Student: What surface does this minibinder cover on its target, a DUF2218 domain-containing protein from Gammaproteobacteria?

Target: MKYAITYIETEKASKYLSVLCRHFSRKVAATWNEAHGEINFPVGRCMMIVNDNELLIECRSKDEEQLEKQQTIIDSHLHLFSRREPIEAVWQYSTQPARVVTN

Starting binder: MSEKKREMYREFYKLMKEQEEELLKRLPEKLRPKARKLMEEVVLYFVENFDDPEDAREQFKWFPELAVDVVAMEDEEEEEEEENQ

This is the structural model for those sequences.
Amino acid sequence: MKYAITYIETEKASKYLSVLCRHFSRKVAATWNEAHGEINFPVGRCMMIVNDNELLIECRSKDEEQLEKQQTIIDSHLHLFSRREPIEAVWQYSTQPARVVTN
Amino acid sequence: MSEKKREMYREFYKLMKEQEEELLKRLPEKLRPKARKLMEEVVLYFVENFDDPEDAREQFKWFPELAVDVVAMEDEEEEEEEENQ
């Protein structure tokens, strides 16, 4: 499995999770609440987790090509939802899942 | 903008305009001008960020509706801010 992971600091973390999941749920399987979300694209799974003002986004795909397609979908949608504040997601690539700290 | 990008823009602008009126009906009339403008901006953004026309055609289905959702979210946030003042 190949992973693309980003951590975004924003007071709107839960809002972005909700609007992204709701948007995609019209065409693909998605489940979410205010703190956790999952979107199942043909090219892979996107997981979102909100801790305070941090939005963790993890894209998981079988290979690099599918991962890049998934990450581009998420990044472009987030860019447009967040257009009123200057956010730029910095993606890190790994073969391991994101580390999550919950309190 | 390259000739490939200009050709992509013409194609996706036409696709956006074909669905524009149905998508705008999902919004209150007061928001439709902002959403129409954003739909045009979204086509430009999309063309700049997708280089392969075949892949772009597969992915474009998300973007006209995205413009509507962005405008709806921003309007909801403005109403929340007014209520909290």

Tutor: A mostly helical patch, with hydrophobic residues and histidines bordered by lysines and arginines. All structures and effects here are computed predictions, judged at the interface, rather than measurements. Mutations are always in the binder, and their contact partners belong to the target. Each candidate is built on and compared with the template, the best design so far.

Student: What about leucine 38 to aspartate and glutamate 77 to arginine?

Tutor: Leu38 lies against Arg83, and Glu77 pairs with Lys12. The candidate underperforms badly in silico. No reliable binding arrangement emerges, though arginine among positive charges may be repelled.

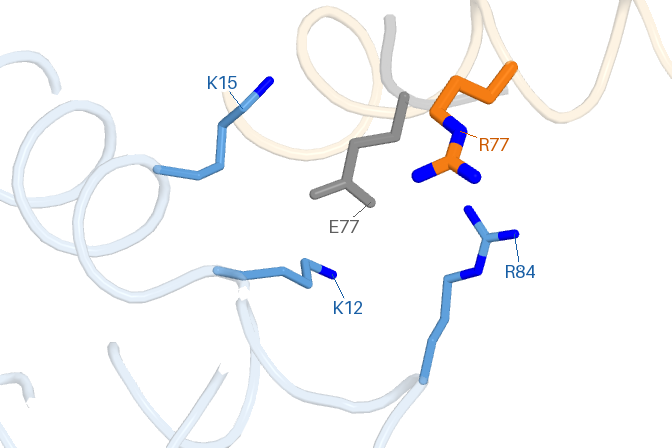
Glutamate 77 to arginine, overlaid on the earlier pose near Lys12, Lys15 and Arg84, with old side chains gray, new orange and target residues blue. In every panel, a dashed line is a polar contact in that particular model; the text follows the consensus of the predictions, so the two can differ.

Student: Glutamine 59 to tyrosine, leucine 66 to valine and glutamate 78 to aspartate?

Tutor: Gln59 grazes Ile73, Leu66 contacts His23, His77, Leu80 and Phe81, and Glu78 pairs with Arg84. The modelled interaction gets stronger, making this the template. Val66 and Asp78 keep those partners, while Tyr59 covers Lys69, Thr72 and Ile73. That added packing may help, though no mutation is isolated.

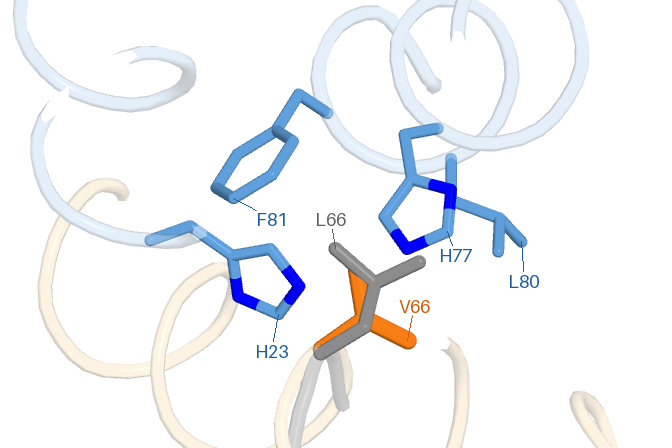
Leucine 66 to valine, with His23, His77, Leu80 and Phe81.

Student: Valine 42 to lysine, phenylalanine 63 to leucine and aspartate 69 to leucine?

Tutor: Val42 touches Leu80, and Phe63 touches Ser76, His77 and Leu80. Asp69 hydrogen-bonds to His23, pairs with Arg26 and meets Phe81. These mutations are predicted to destabilize the complex greatly. Lys42 still meets Leu80, but Leu63 only brushes it and Leu69 forfeits both polar links, probably costing packing and charge complementarity.

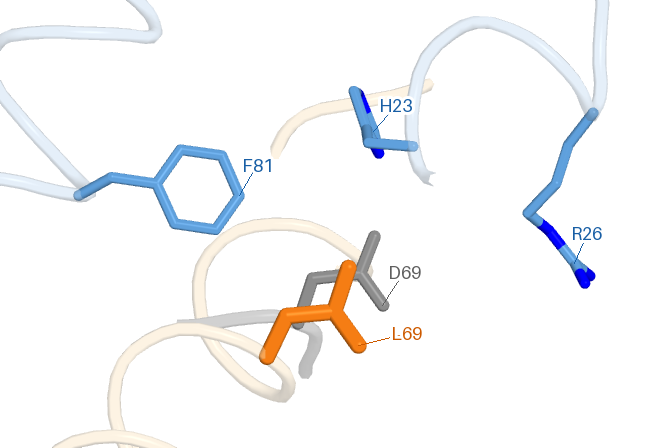
Aspartate 69 to leucine, with His23, Arg26 and Phe81.

Student: Phenylalanine 50 to threonine, glutamate 74 to glutamine and glutamate 77 to leucine?

Tutor: Phe50 rests on Thr72. Glu74 forms salt bridges with Arg83 and Arg84, and Glu77 with Lys12, Lys15 and Arg84. This comes out far behind in the prediction. Thr50 loses contact, and the neutral replacements at 74 and 77 pack without salt bridges, suggesting this edge wants acids.

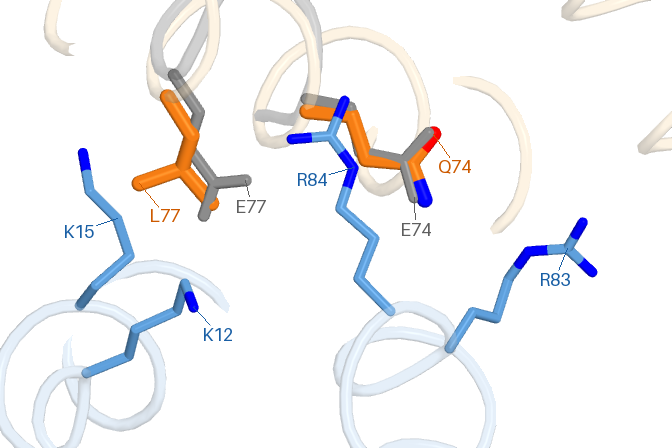
Glutamate 77 to leucine and glutamate 74 to glutamine, with Lys12, Lys15, Arg83 and Arg84.

Student: Arginine 26 to aspartate and tyrosine 45 to phenylalanine?

Tutor: The binder's Arg26 sits near the target's own Arg26, and Tyr45 contacts Ser76 and His79. The pair outperforms in silico and becomes the template. Asp26 has no lasting partner, while Phe45 adds Leu80. Relieved repulsion, better hydrophobic packing or both could be responsible.

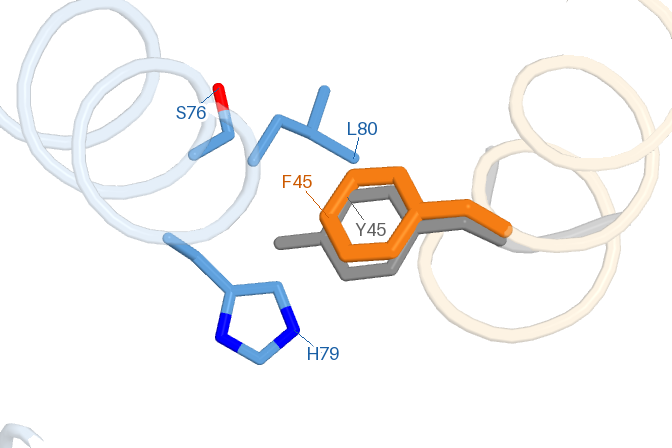
Tyrosine 45 to phenylalanine, with Ser76, His79 and Leu80.

Student: Tyrosine 13 to lysine, phenylalanine 45 to tyrosine and phenylalanine 63 to leucine?

Tutor: Tyr13 has no regular partner, while both phenylalanines touch Ser76 and Leu80, among others. The modelled interaction gets much weaker. Lys13 stays uninvolved, Tyr45 loses Leu80 and Leu63 keeps only His77, so thinner central packing is a likely cause.

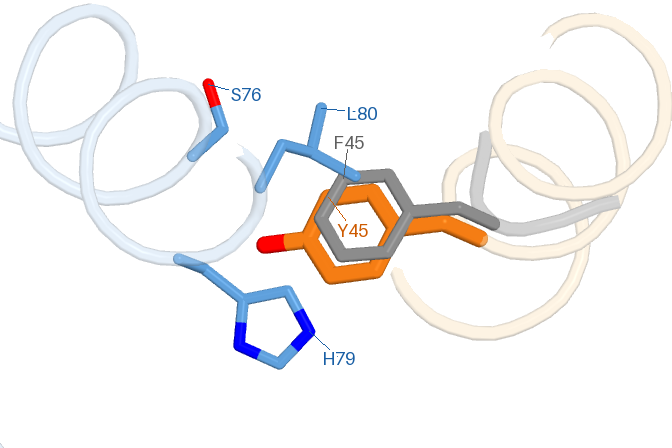
Phenylalanine 45 to tyrosine, with Ser76, His79 and Leu80.

Student: Glutamate 41 to alanine, phenylalanine 63 to tyrosine and glutamate 77 to lysine?

Tutor: Glu41 pairs with Arg83, Phe63 lies across Ser76, His77 and Leu80, and Glu77 bridges three basic residues. The combination is predicted to be harmful. Tyr63 gains a hydrogen bond to Ser76 but loses Leu80, and both acids' salt bridges vanish, which probably outweighs that gain.

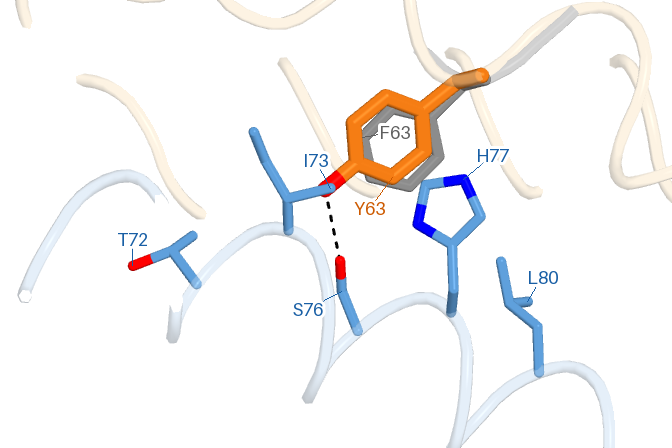
Phenylalanine 63 to tyrosine, with Thr72, Ile73, Ser76, His77 and Leu80.

Student: Tryptophan 62 to phenylalanine, methionine 73 to leucine and glutamate 74 to histidine?

Tutor: Trp62 nestles among Phe24, Lys27, Val28, Phe41, Pro42 and Ile73. Met73 touches Lys15, Val19 and Phe81, and Glu74 holds two arginines. In silico, this underperforms severely. Phe62 misses Lys27, Val28 and Pro42, Leu73 misses Phe81, and His74 makes no salt bridges. Reach and charge may both matter.

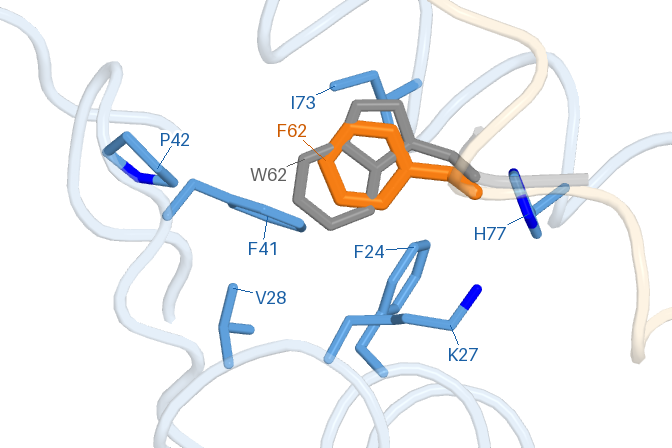
Tryptophan 62 to phenylalanine, with Phe24, Lys27, Val28, Phe41, Pro42, Ile73 and His77.

Student: Aspartate 69 to serine and glutamate 77 to valine?

Tutor: Asp69 links to His23 and Arg26, and Glu77 to Lys12, Lys15 and Arg84. The prediction puts this candidate behind. Ser69 preserves the His23 hydrogen bond and Val77 touches Lys12, but neither offers the charge this surface appears to favor.

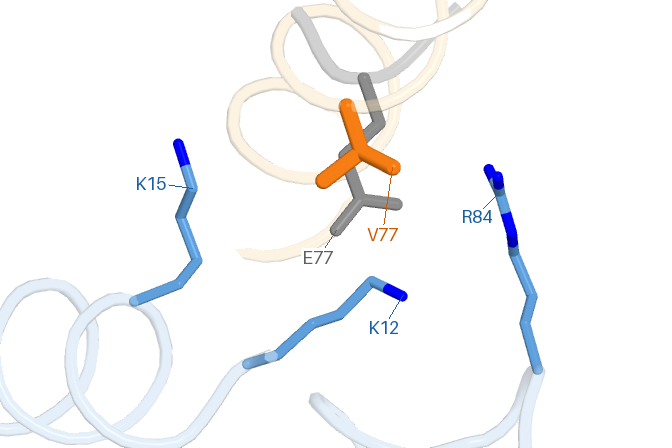
Glutamate 77 to valine, with Lys12, Lys15 and Arg84.

Student: Valine 42 to leucine, lysine 61 to glutamine and aspartate 78 to glutamate?

Tutor: Val42 meets Leu80, Lys61 has a backbone hydrogen bond with Lys27, and Asp78 pairs with Arg84. The modelled interaction gets weaker. All three contacts survive, so the cause is unclear, although the binder's Phe45 slips off His79 and Leu80.

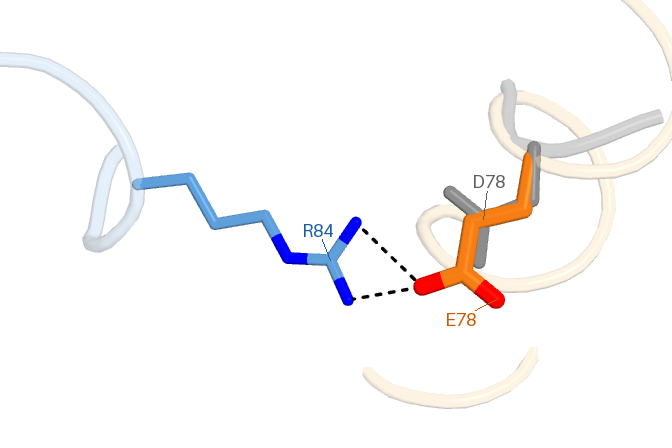
Aspartate 78 to glutamate, with Arg84.

Student: Aspartate 26 to glutamine, lysine 61 to serine and glutamate 65 to glycine?

Tutor: Asp26 is unpartnered, Lys61 bonds to Lys27, and Glu65 leans on the target's Arg26 while pairing with Lys27. These are predicted to destabilize the complex. Gln26 grazes Arg26 and Ser61 adds a hydrogen bond to Lys27, but Gly65 loses the salt bridge and may loosen its helix.

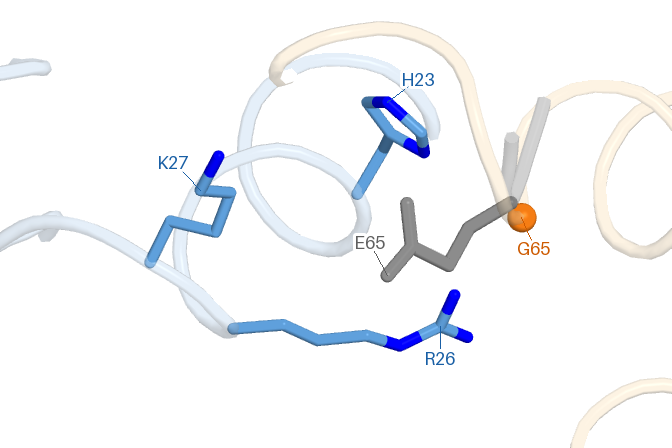
Glutamate 65 to glycine, with His23, Arg26 and Lys27.

Student: Aspartate 69 to asparagine, methionine 73 to isoleucine and glutamate 74 to alanine?

Tutor: Asp69 and Glu74 engage Arg26, Arg83 and Arg84, while Met73 covers Lys15, Val19 and Phe81. Together the mutations are predicted to be very harmful. The model finds no trustworthy placement, perhaps because two anchoring charges are gone.

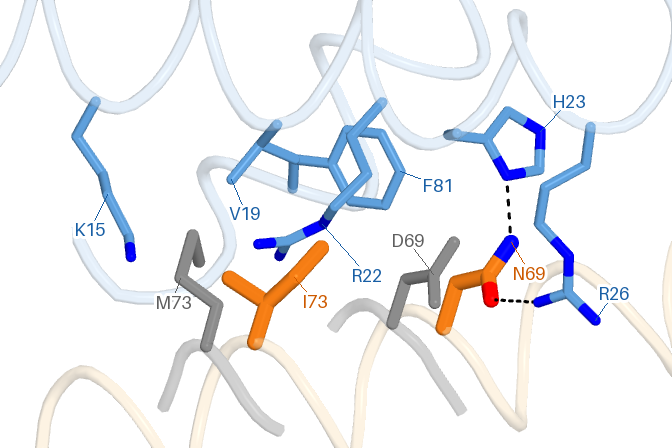
Aspartate 69 to asparagine and methionine 73 to isoleucine, with Lys15, Val19, Arg22, His23, Arg26 and Phe81.

Student: Phenylalanine 46 to valine, phenylalanine 63 to leucine and valine 66 to leucine?

Tutor: Phe46 has no consistent target contact, while Phe63 and Val66 share His77 and Leu80. The candidate comes out well behind in the prediction. Val46 stays uninvolved and Leu66 keeps valine's partners, but Leu63 only skims His77. Every candidate carrying Leu63 so far fares very poorly, hinting that the ring matters, though other mutations always accompany it.

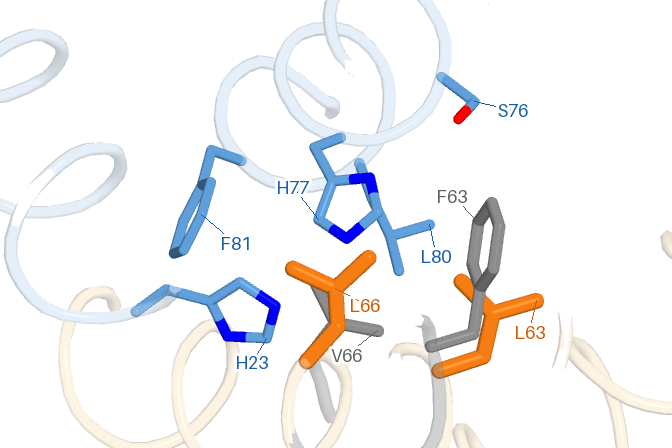
Valine 66 to leucine and phenylalanine 63 to leucine, with His23, Ser76, His77, Leu80 and Phe81.

Student: Valine 42 to phenylalanine, glutamate 65 to serine and glutamate 74 to tryptophan?

Tutor: Val42 touches Leu80, Glu65 pairs with Lys27, and Glu74 with Arg83 and Arg84. The modelled interaction weakens sharply. Phe42 retains Leu80, and Trp74 meets Arg83 and hydrogen-bonds to Leu80's backbone, apparently poor compensation for the salt bridges lost at 65 and 74.

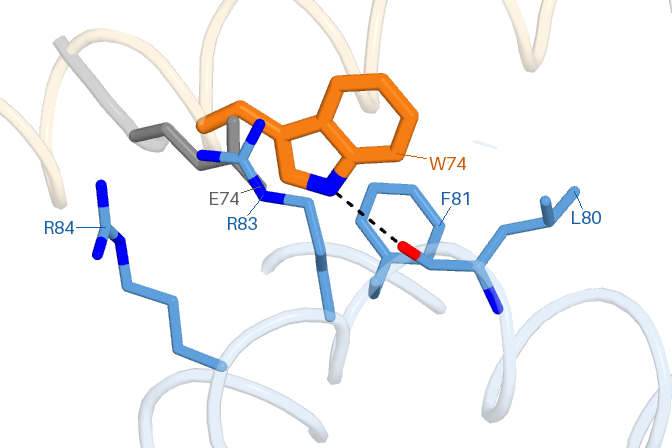
Glutamate 74 to tryptophan, with Leu80, Phe81, Arg83 and Arg84.

Student: Phenylalanine 45 to tyrosine and lysine 61 to alanine?

Tutor: Phe45 contacts Ser76, His79 and Leu80, and Lys61 has its backbone bond with Lys27. This pair underperforms in silico. Ala61 keeps that bond, but Tyr45 loses Leu80 and the binder's Glu65 lets go of Lys27. Either loss could contribute.

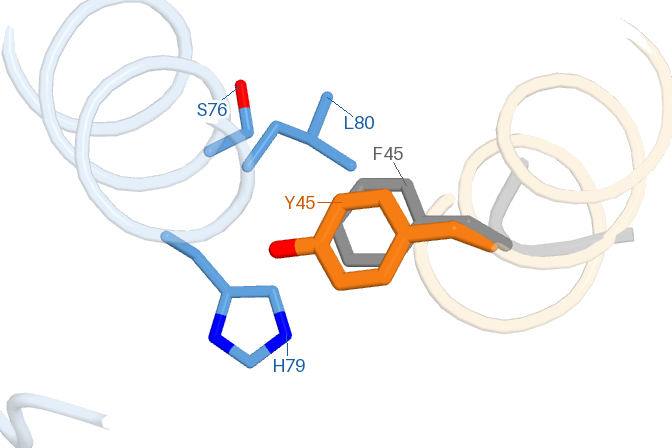
Phenylalanine 45 to tyrosine, with Ser76, His79 and Leu80.

Student: Valine 66 to phenylalanine and valine 70 to methionine?

Tutor: Val66 sits among His23, His77, Leu80 and Phe81, and Val70 touches Phe81 and Arg83. The pair is predicted to destabilize the complex substantially. Phe66 additionally reaches Leu20, and Met70 trades Arg83 for Leu80. Contacts alone don't explain the drop, but crowding might.

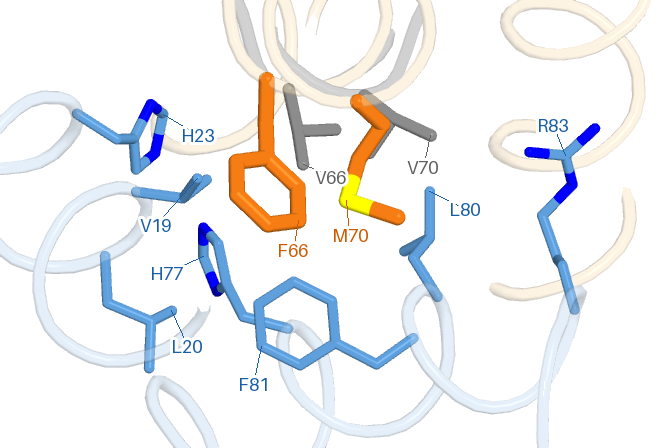
Valine 66 to phenylalanine and valine 70 to methionine, with Val19, Leu20, His23, His77, Leu80, Phe81 and Arg83.

Student: Which design is best overall?

Tutor: The template carrying Asp26, Phe45, Tyr59, Val66 and Asp78. It comes out far ahead of the start, with a confidently predicted interface.

Final binder: MSEKKREMYREFYKLMKEQEEELLKDLPEKLRPKARKLMEEVVLFFVENFDDPEDAREYFKWFPEVAVDVVAMEDEEDEEEEENQ

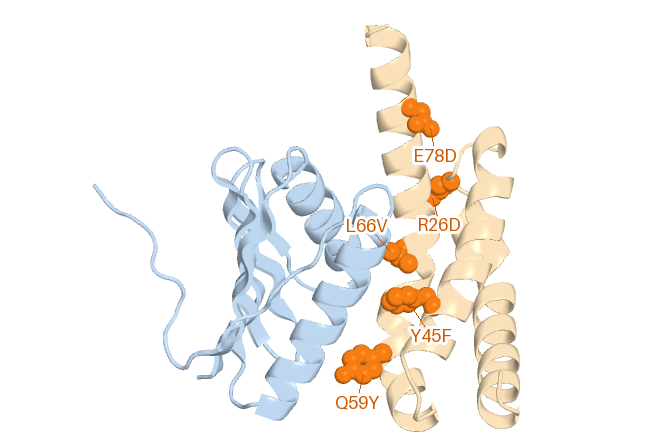
The final complex, with target pale blue, binder pale orange and side chains differing from the start as orange spheres.

Student: So what does this target want?

Tutor: The predictions favor aromatic binder residues in the center: Trp62 by Phe24 and Val28, Phe45 and Phe63 by Leu80, and Tyr59 by Ile73. They favor compact valines at 42, 66 and 70, and methionine at 73 reaching Phe81. Acids at 41, 65, 69, 74, 77 and 78 suit the positive border. Although grouped mutations leave individual roles uncertain, the predictions argue against neutralizing or reversing those charges, placing a positive charge at 26, shrinking the rings at 62 and 63, or enlarging 66 and 70 together.